How does an antibody grip a surface where oily patches lie among long, charged side chains? This site on an acyl-CoA thioesterase from Eubacteriales consists largely of strands, with leucine, phenylalanine and tyrosine set among arginines and glutamates. A binder has to cover the nonpolar parts without leaving buried charges unpaired.

The target sequence is: MRTLEEVKEFFQNDVYATGTTGIEILEARPGYAKVSLSIDERHMNAANRVMGAVYYTMADFAFAVANNYDMEEAVTVTLSSQISFLSAAKGNRLFAEARVLKEGYGTTFYTVEVMDELGTQIAMVSSSGYRMHRT

The starting antibody Fv is: VH: QVQLQESGPGLVKPSETLSLTCAVSGYSINKDSRWGWIRQPPGKGLEWIGSILLVEYTYYNPSLKSRVTISVDTSKNQFSLKLSSVTAADTAVYYCAGSRLSEGKLANWGQGTLVTVSS VL: QSVLTQPPSVSAAPGQKVTISCSGSSSVKDSAFFSWYQQLPGTAPKKLIYDNKYRPSGIPDRFSGSKSGTSATLGITGLQTGDEADYYCGTDLSFAYWVFGGGTKLEIK

Predicted complex (target, then binder):
């Protein structure tokens, strides 16, 4: 099982998520990941609200980390995602938490919850993916 | 290998502040770890009091939130609990617990310390 | 009322199998991850199961966990007298809030 440091090193290559958006990986293990983001001006839309794509980017990255933190056995790609926006962010730091709901040989299903450090439930994401097994 | 040890007064008077410290050994408290407090009244079940994440963000049981403060002193490798305005209902064994973020929640526990609230 | 409900006690004979249930209220999400803790008399709790079904290193495989919806089950086979303890389930809620069940006393006859 890979260490958190090894996971962070691998996922540094997701430059849009980790560089441009600024997402950090906090936890990664089988069927689970938690990531965070400090909100700044890069994330704001013209109406001075956090752009919805930021929440989705966090959720999709958390899904990718949870499924691909160890790529020796299989590589998972996203097939579909649905995001529901529940509330505006009230704090300054976001979290996205990906949890496996169901897992088959070729498909996987996750929920990803987006919240802030105050506990505001900002968004809920349902994601499905396809596992491409090696050999 | 990570070890936790509670310390503090075993007797606290009503209306005063209960104050405990947890010393951590075998691991340096940092941004990749989570620490918290749980209590257990004599003969009763476990109650989560609160936790601190990333050495900065605190989360408290809503029933206790107005009275609880959890903090970290990284220079001493310790974290602490303060529970204000105590009553006899706060008599319990207090456990500190924590883990690296990679270990999940509440992986390592201290042995517990009894705190009695009595006049 | 309780977020996580456990039976107050269960009993079984040595060598038998027992299950301990943990039922979540409507505040527990379908995606919830459950942990189980053993508390031997006079000792601190010890983690038996995390993320619904995984055992920490050193926990024998006669302890097993499973989840169905918002409910979790701890299974113990090959019961030994040393298994007599209180057992707690736990899960996290959406506000980074942890909650324990009320505990189940296992008696070995």
């Amino acid at each position: 099982m890979r260490t958190l440091e090894e996971v962070k090193e691998f996922f540094q290559n997701d430059v849009y998520a980790t560089g441009t958006t600024g997402i950090e990986i906090l936890e990664a293990r089988p069927g689970y990941a938690k990531v965070s983001l400090s909100i700044d001006e890069r994330h704001m839309n013209a109406a001075n609200r956090v752009m919805g794509a930021v929440y989705y980017t966090m959720a999709d990255f958390a899904f990718a980390v949870a499924n691909n933190y160890d790529m020796e056995e299989a590589v998972t790609v996203t097939l579909s995602s649905q995001i529901s926006f529940l509330s505006a962010a009230k704090g300054n730091r976001l979290f996205a938490e990906a949890r496996v709901l169901k897992e088959g040989y070729g498909t996987t299903f996750y929920t990803v919850e987006v919240m802030d450090e105050l506990g505001t439930q900002i968004a809920m994401v349902s994601s499905s993916g396809y596992r491409m097994h090696r050999t | 290998q990570v070890q936790l040890q509670e310390s503090g007064p075993g007797l606290v008077k009503p209306s005063e502040t209960l104050s405990l410290t947890c010393a951590v050994s075998g691991y340096s408290i940092n941004k990749d770890s989570r620490w918290g407090w749980i209590r257990q009244p004599p003969g009763k079940g476990l109650e989560w009091i609160g936790s601190i994440l990333l050495v900065e963000y605190t989360y408290y049981n809503p029933s206790l939130k107005s009275r609880v403060t959890i903090s970290v002193d990284t220079s001493k490798n310790q974290f602490s609990l303060k529970l204000s305005s105590v009553t006899a209902a706060d008599t319990a064994v207090y456990y500190c617990a924590g883990s690296r973020l990679s270990e999940g929640k509440l992986a390592n526990w201290g042995q517990g310390t009894l705190v009695t609230v009595s006049s | 009322q309780s977020v996580l409900t456990q039976p107050p006690s269960v009993s079984a004979a040595p060598g038998q199998k027992v299950t301990i249930s943990c039922s979540g209220s409507s505040s527990v999400k379908d995606s919830a991850f459950f942990s189980w803790y053993q508390q031997l008399p006079g000792t601190a709790p010890k983690k038996l199961i995390y993320d619904n079904k995984y055992r920490p290193s050193g926990i024998p495989d006669r302890f097993s966990g499973s989840k169905s919806g918002t409910s979790a089950t701890l299974g113990i086979t090959g019961l030994q007298t040393g298994d007599e303890a209180d057992y707690y389930c736990g899960t996290d809620l959406s506000f980074a809030y942890w909650v324990f069940g009320g505990g189940t006393k296992l008696e070995i006859k």

All complexes here are computer models, so the binding outcomes drawn from them are predictions rather than measurements. HC and LC mark the binder's heavy and light chains, each numbered sequentially. Each mutant is made from, and compared with, the reference, meaning the best design so far.

## LC positions 33 and 94

What happens when LC F33E and LC S94Y are made together? Predicted binding is greatly reduced. In the reference, LC Phe33 in CDR-L1 rests against target Tyr32 and Arg99, while LC Ser94 in CDR-L3 grazes target Met115. The mutant has no reliable pose, and this pair alone cannot show which substitution is responsible.

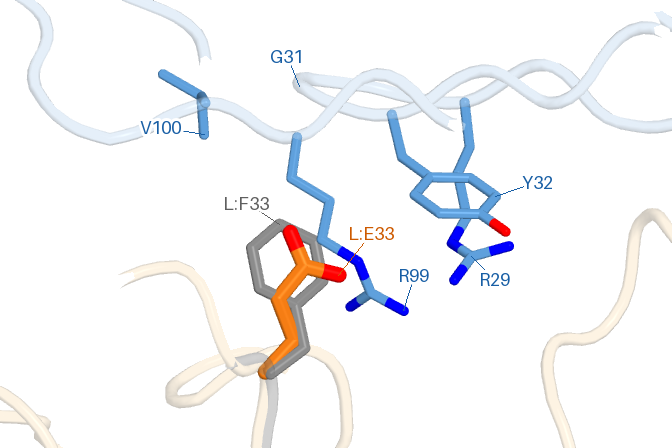
LC F33E is laid onto the reference pose near target Tyr32 and Arg99, with the old side chain gray, the new one orange and target residues blue. Each close-up shows one of several predicted models, with close polar atoms joined by dashes; the description keeps to bonds found in a majority of the models.

## HC positions 59 and 101

How does the binder respond to HC Y59K with HC L101I? Computed binding goes down sharply. HC Tyr59 in CDR-H2 lightly touches target Phe95 and Glu117, and HC Leu101 in CDR-H3 lies against target Leu26 and Glu27. Lysine might have paired with Glu117, but the model settles on no convincing arrangement. The lost ring, the reshaped aliphatic side chain or both could be at fault.

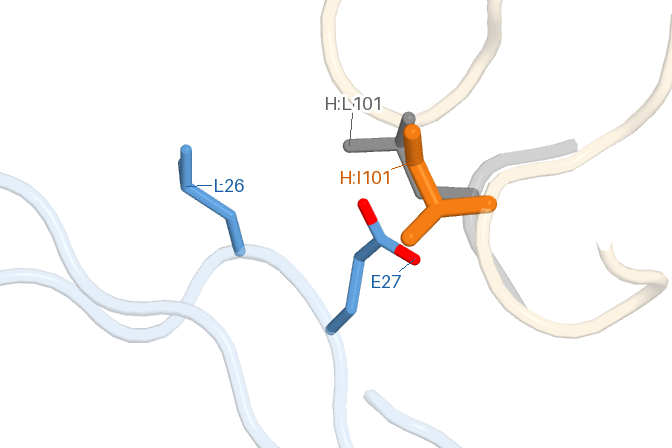
HC L101I is overlaid on the reference pose beside target Leu26 and Glu27.

## LC position 94

What does LC S94Y do by itself? Predicted binding is weaker. Tyrosine could in principle extend the serine's faint contact with target Met115, yet the mutant's placement is uncertain. There may be too little room for the ring.

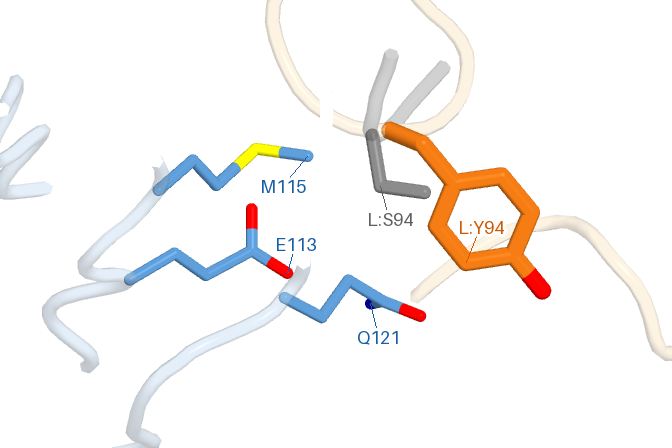
LC S94Y is shown with target Glu113, Met115 and Gln121.

## HC position 54

Can one isomer stand in for another, as in HC L54I? Predicted binding is much weaker. HC Leu54 in CDR-H2 sits against target Leu26, whereas the isoleucine mutant yields no dependable pose. Isoleucine is just as hydrophobic but branches nearer the backbone, so shape probably matters here.

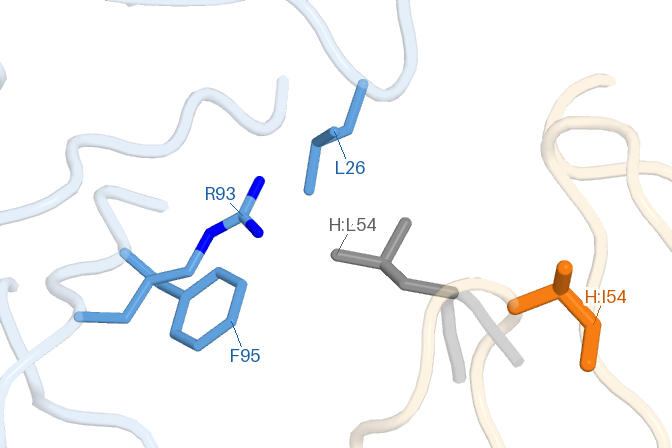
HC L54I is placed on the reference pose near target Leu26, Arg93 and Phe95.

## LC position 33

How does LC F33E fare alone? Computed binding falls steeply, and no trustworthy pose remains. A glutamate near target Arg99 looks like a natural salt bridge, but it replaces a ring that covers both Arg99 and Tyr32. That nonpolar cover is probably worth more than an opposite charge.

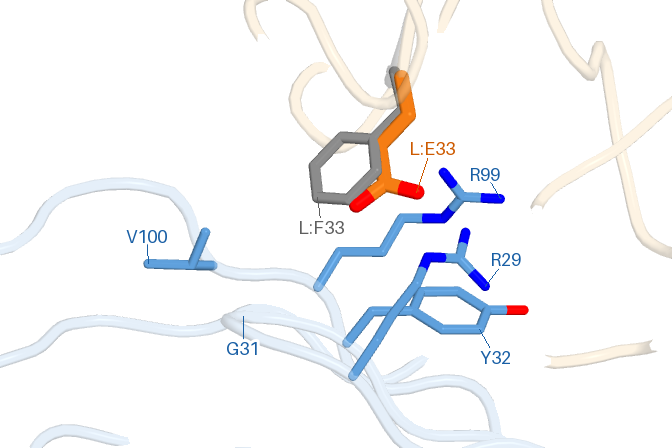
LC F33E is superimposed on the reference pose, with target Tyr32 and Arg99 among the residues drawn.

## HC positions 34, 57 and 102

What follows from combining HC R34Y, HC Y57F and HC S102G? Predicted binding is improved, and this mutant becomes the reference. HC Tyr34 in CDR-H1 makes no lasting target contact, giving up the arginine's salt bridge to target Glu27. That glutamate now hydrogen-bonds to the backbone of HC Gly102 in CDR-H3, where serine only brushed target Arg29.

In CDR-H2, HC Phe57 lacks the tyrosine's hydrogen bond to target Arg93, but still leans on Arg93 and Glu117 and adds target Phe95. HC Asp32 also loses its salt bridge to target Lys8. Better packing and a more flexible loop may outweigh these losses, though no single substitution can be credited.

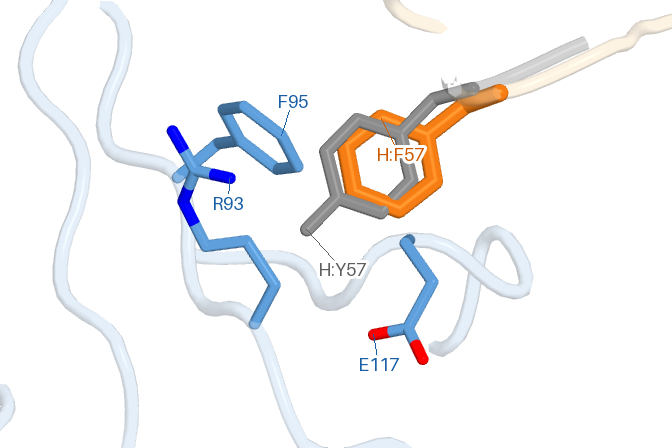
HC Y57F is shown among target Arg93, Phe95 and Glu117.

## HC position 57

What if HC F57L swaps that ring for an aliphatic group? Predicted binding is strongly reduced. HC Phe57 spans target Arg93, Phe95 and Glu117, while leucine leaves the pose unresolved. A broad aromatic face, which tyrosine also offers, seems to suit this patch.

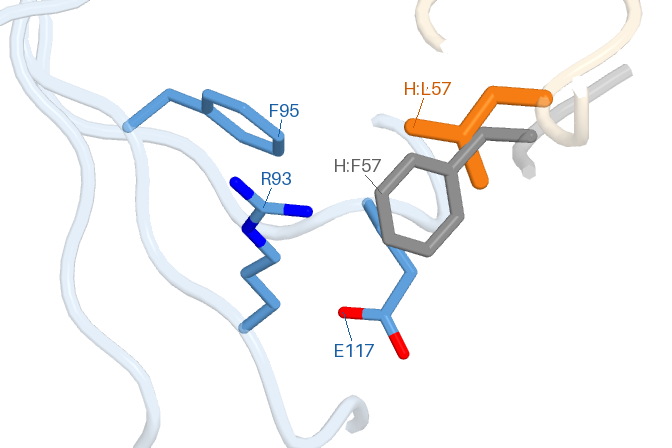
HC F57L is shown with target Arg93, Phe95 and Glu117.

## LC position 51

What comes of LC D51E, which keeps the charge and adds one methylene? Computed binding goes far down. LC Asp51 in CDR-L2 forms a salt bridge with target Arg29, but the glutamate mutant cannot be placed with confidence. The longer side chain may put its carboxylate in the wrong spot.

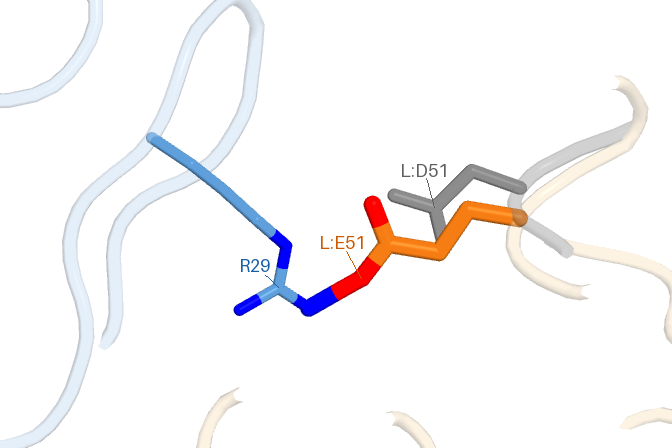
LC D51E is shown next to target Arg29.

## LC position 31

What is the effect of LC S31N? Predicted binding is stronger, and the substitution joins the reference. LC Ser31 in CDR-L1 only skims target Arg99, Leu101 and Thr111. Asparagine reaches farther and hydrogen-bonds to Thr111, which likely explains the gain.

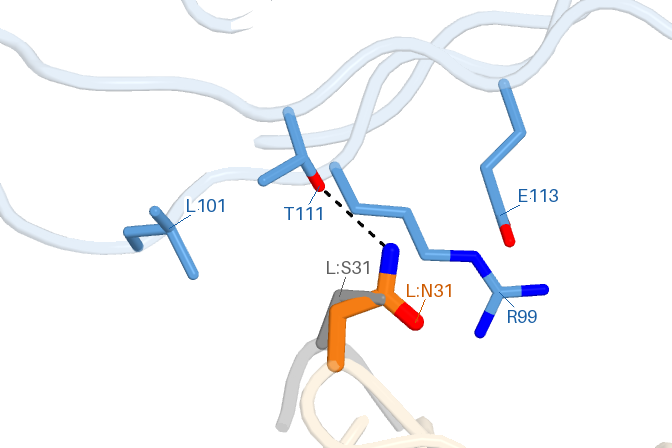
LC S31N is shown with target Arg99, Leu101, Thr111 and Glu113.

## HC position 101

How does a ring in CDR-H3 perform, through HC L101F? Computed binding goes up, so it is carried forward. HC Leu101 in the current reference packs against target Leu4. Phenylalanine keeps that contact and adds target Thr3, Glu27, Ala28 and Tyr69, apparently filling space that leucine leaves open. Elsewhere, LC Tyr50 and LC Asp51 close in on target Arg29, while HC Tyr59 stops packing against target Glu117.

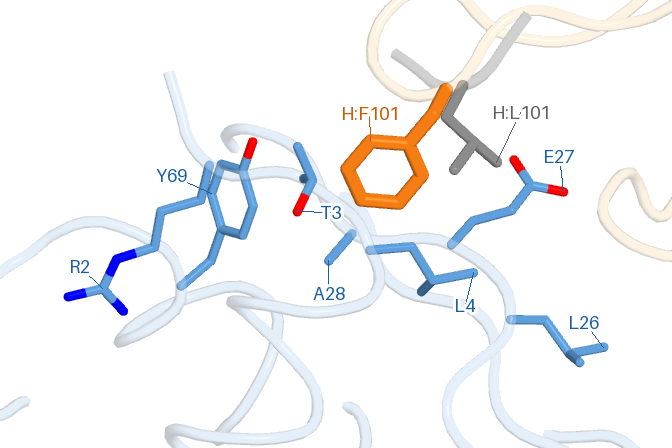
HC L101F is shown with target residues including Thr3, Leu4, Glu27, Ala28 and Tyr69.

## LC positions 31 and 33

Where does pairing LC N31S with LC F33M lead? Predicted binding is far weaker. Methionine contacts target Tyr32 and Arg99 as phenylalanine does. The restored serine rests on Arg99 but lacks the hydrogen bond to target Thr111. Given the earlier gain from asparagine, its removal is the likelier cause.

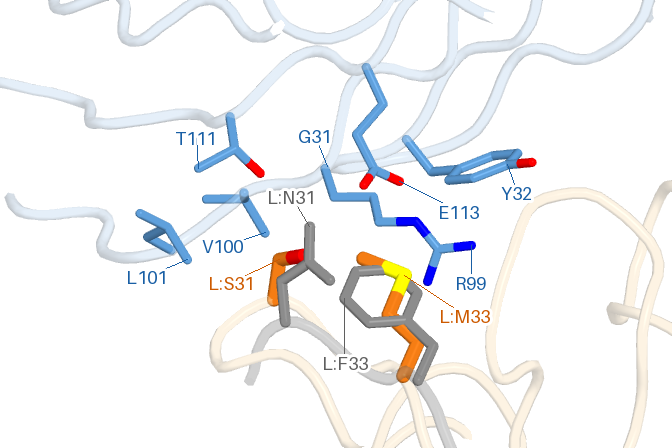
LC F33M and LC N31S are shown near target Tyr32, Arg99, Thr111 and Glu113.

## LC positions 33 and 96

And if LC F33M comes with LC A96G instead? Predicted binding is essentially unchanged, and the reference stays. Methionine again covers target Tyr32 and Arg99, while neither residue at LC position 96 in CDR-L3 steadily touches the target. LC Asn31 switches its hydrogen bond from target Thr111 to Glu113. LC Asp92 loses both its salt bridge to target Arg99 and its closeness to the like-charged target Glu97. These shifts may roughly cancel.

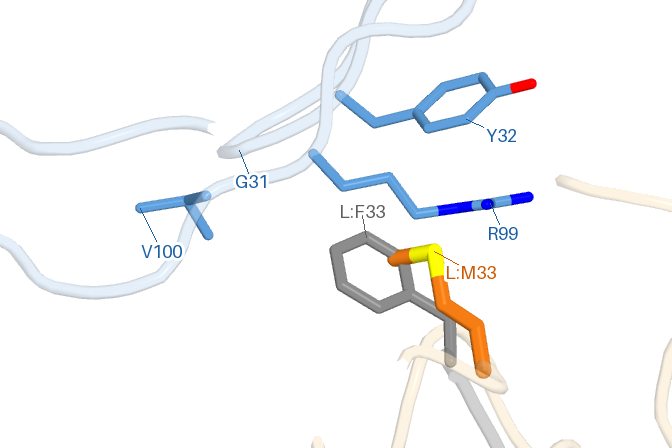
LC F33M is shown beside target Gly31, Tyr32, Arg99 and Val100.

## HC position 105 and LC position 33

What results from HC K105P together with LC F33M? Predicted binding is improved, and both substitutions enter the reference. HC Lys105 has no persistent target contact, whereas proline just reaches target Arg29. LC Met33 preserves the packing on target Tyr32 and Arg99. HC Phe101 gains target Leu26, and LC Asn31 adds hydrogen bonds to target Glu113 and, through a backbone contact, Arg99. Proline may stiffen CDR-H3 or help by removing a positive charge near Arg29, but it is not tested alone.

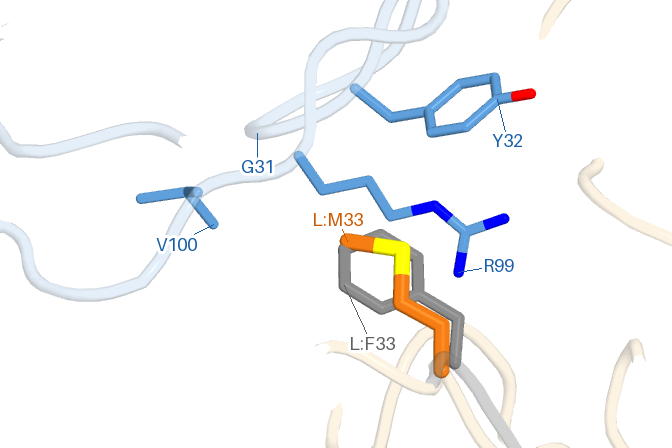
LC F33M is drawn with target Tyr32, Arg99 and their neighbors.

## HC positions 57 and 105 and LC position 51

How do HC F57L, HC P105L and LC D51K behave together? Computed binding drops heavily, with no credible pose. The mutant gives up the ring against target Arg93, Phe95 and Glu117, replaces the proline near target Arg29, and swaps that arginine's salt-bridge partner for a like charge. HC F57L is already damaging alone, so the cost of the other two is unknown.

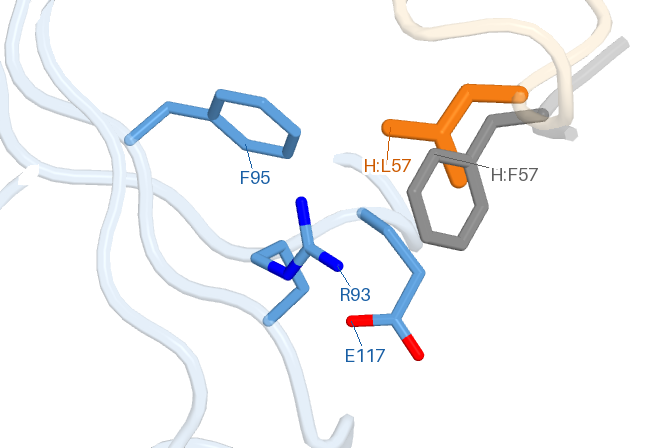
HC F57L is set onto the reference pose among target Arg93, Phe95 and Glu117.

## What this surface asks of a binder

The best design carries HC R34Y, Y57F, L101F, S102G and K105P, with LC S31N and F33M. Its predicted binding is much stronger than that of the starting antibody, and its interface is modeled with confidence.

Its sequence is: VH: QVQLQESGPGLVKPSETLSLTCAVSGYSINKDSYWGWIRQPPGKGLEWIGSILLVEFTYYNPSLKSRVTISVDTSKNQFSLKLSSVTAADTAVYYCAGSRFGEGPLANWGQGTLVTVSS VL: QSVLTQPPSVSAAPGQKVTISCSGSSSVKDNAMFSWYQQLPGTAPKKLIYDNKYRPSGIPDRFSGSKSGTSATLGITGLQTGDEADYYCGTDLSFAYWVFGGGTKLEIK

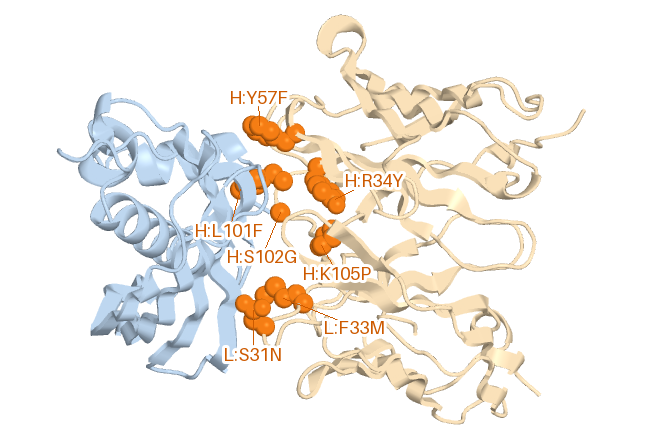
The whole final complex shows the target in pale blue and the binder in pale orange, with side chains that differ from the start as orange spheres.

The predictions favor well-fitted nonpolar side chains at four binder positions. HC Phe101 covers target Leu4, Val7 and the stretch from Leu26 to Ala28. HC Leu54 meets target Leu26 and Phe95, and an aromatic ring at HC 57 spans target Arg93, Phe95 and Glu117. Phenylalanine or methionine at LC 33 covers target Tyr32 and Arg99.

Among polar contacts, they favor partners of the right length: LC Asp51 for target Arg29, and LC Asn31 for target Thr111 and Glu113. The modeled interface also retains salt bridges from LC Lys29 to target Glu113 and from LC Asp92 to target Arg99.

They argue against glutamate at LC 33, tyrosine at LC 94 and a return to serine at LC 31. Even mild-looking substitutions such as HC L54I, HC F57L and LC D51E are predicted to be costly, suggesting that this target needs the right shape and reach as well as the right polarity.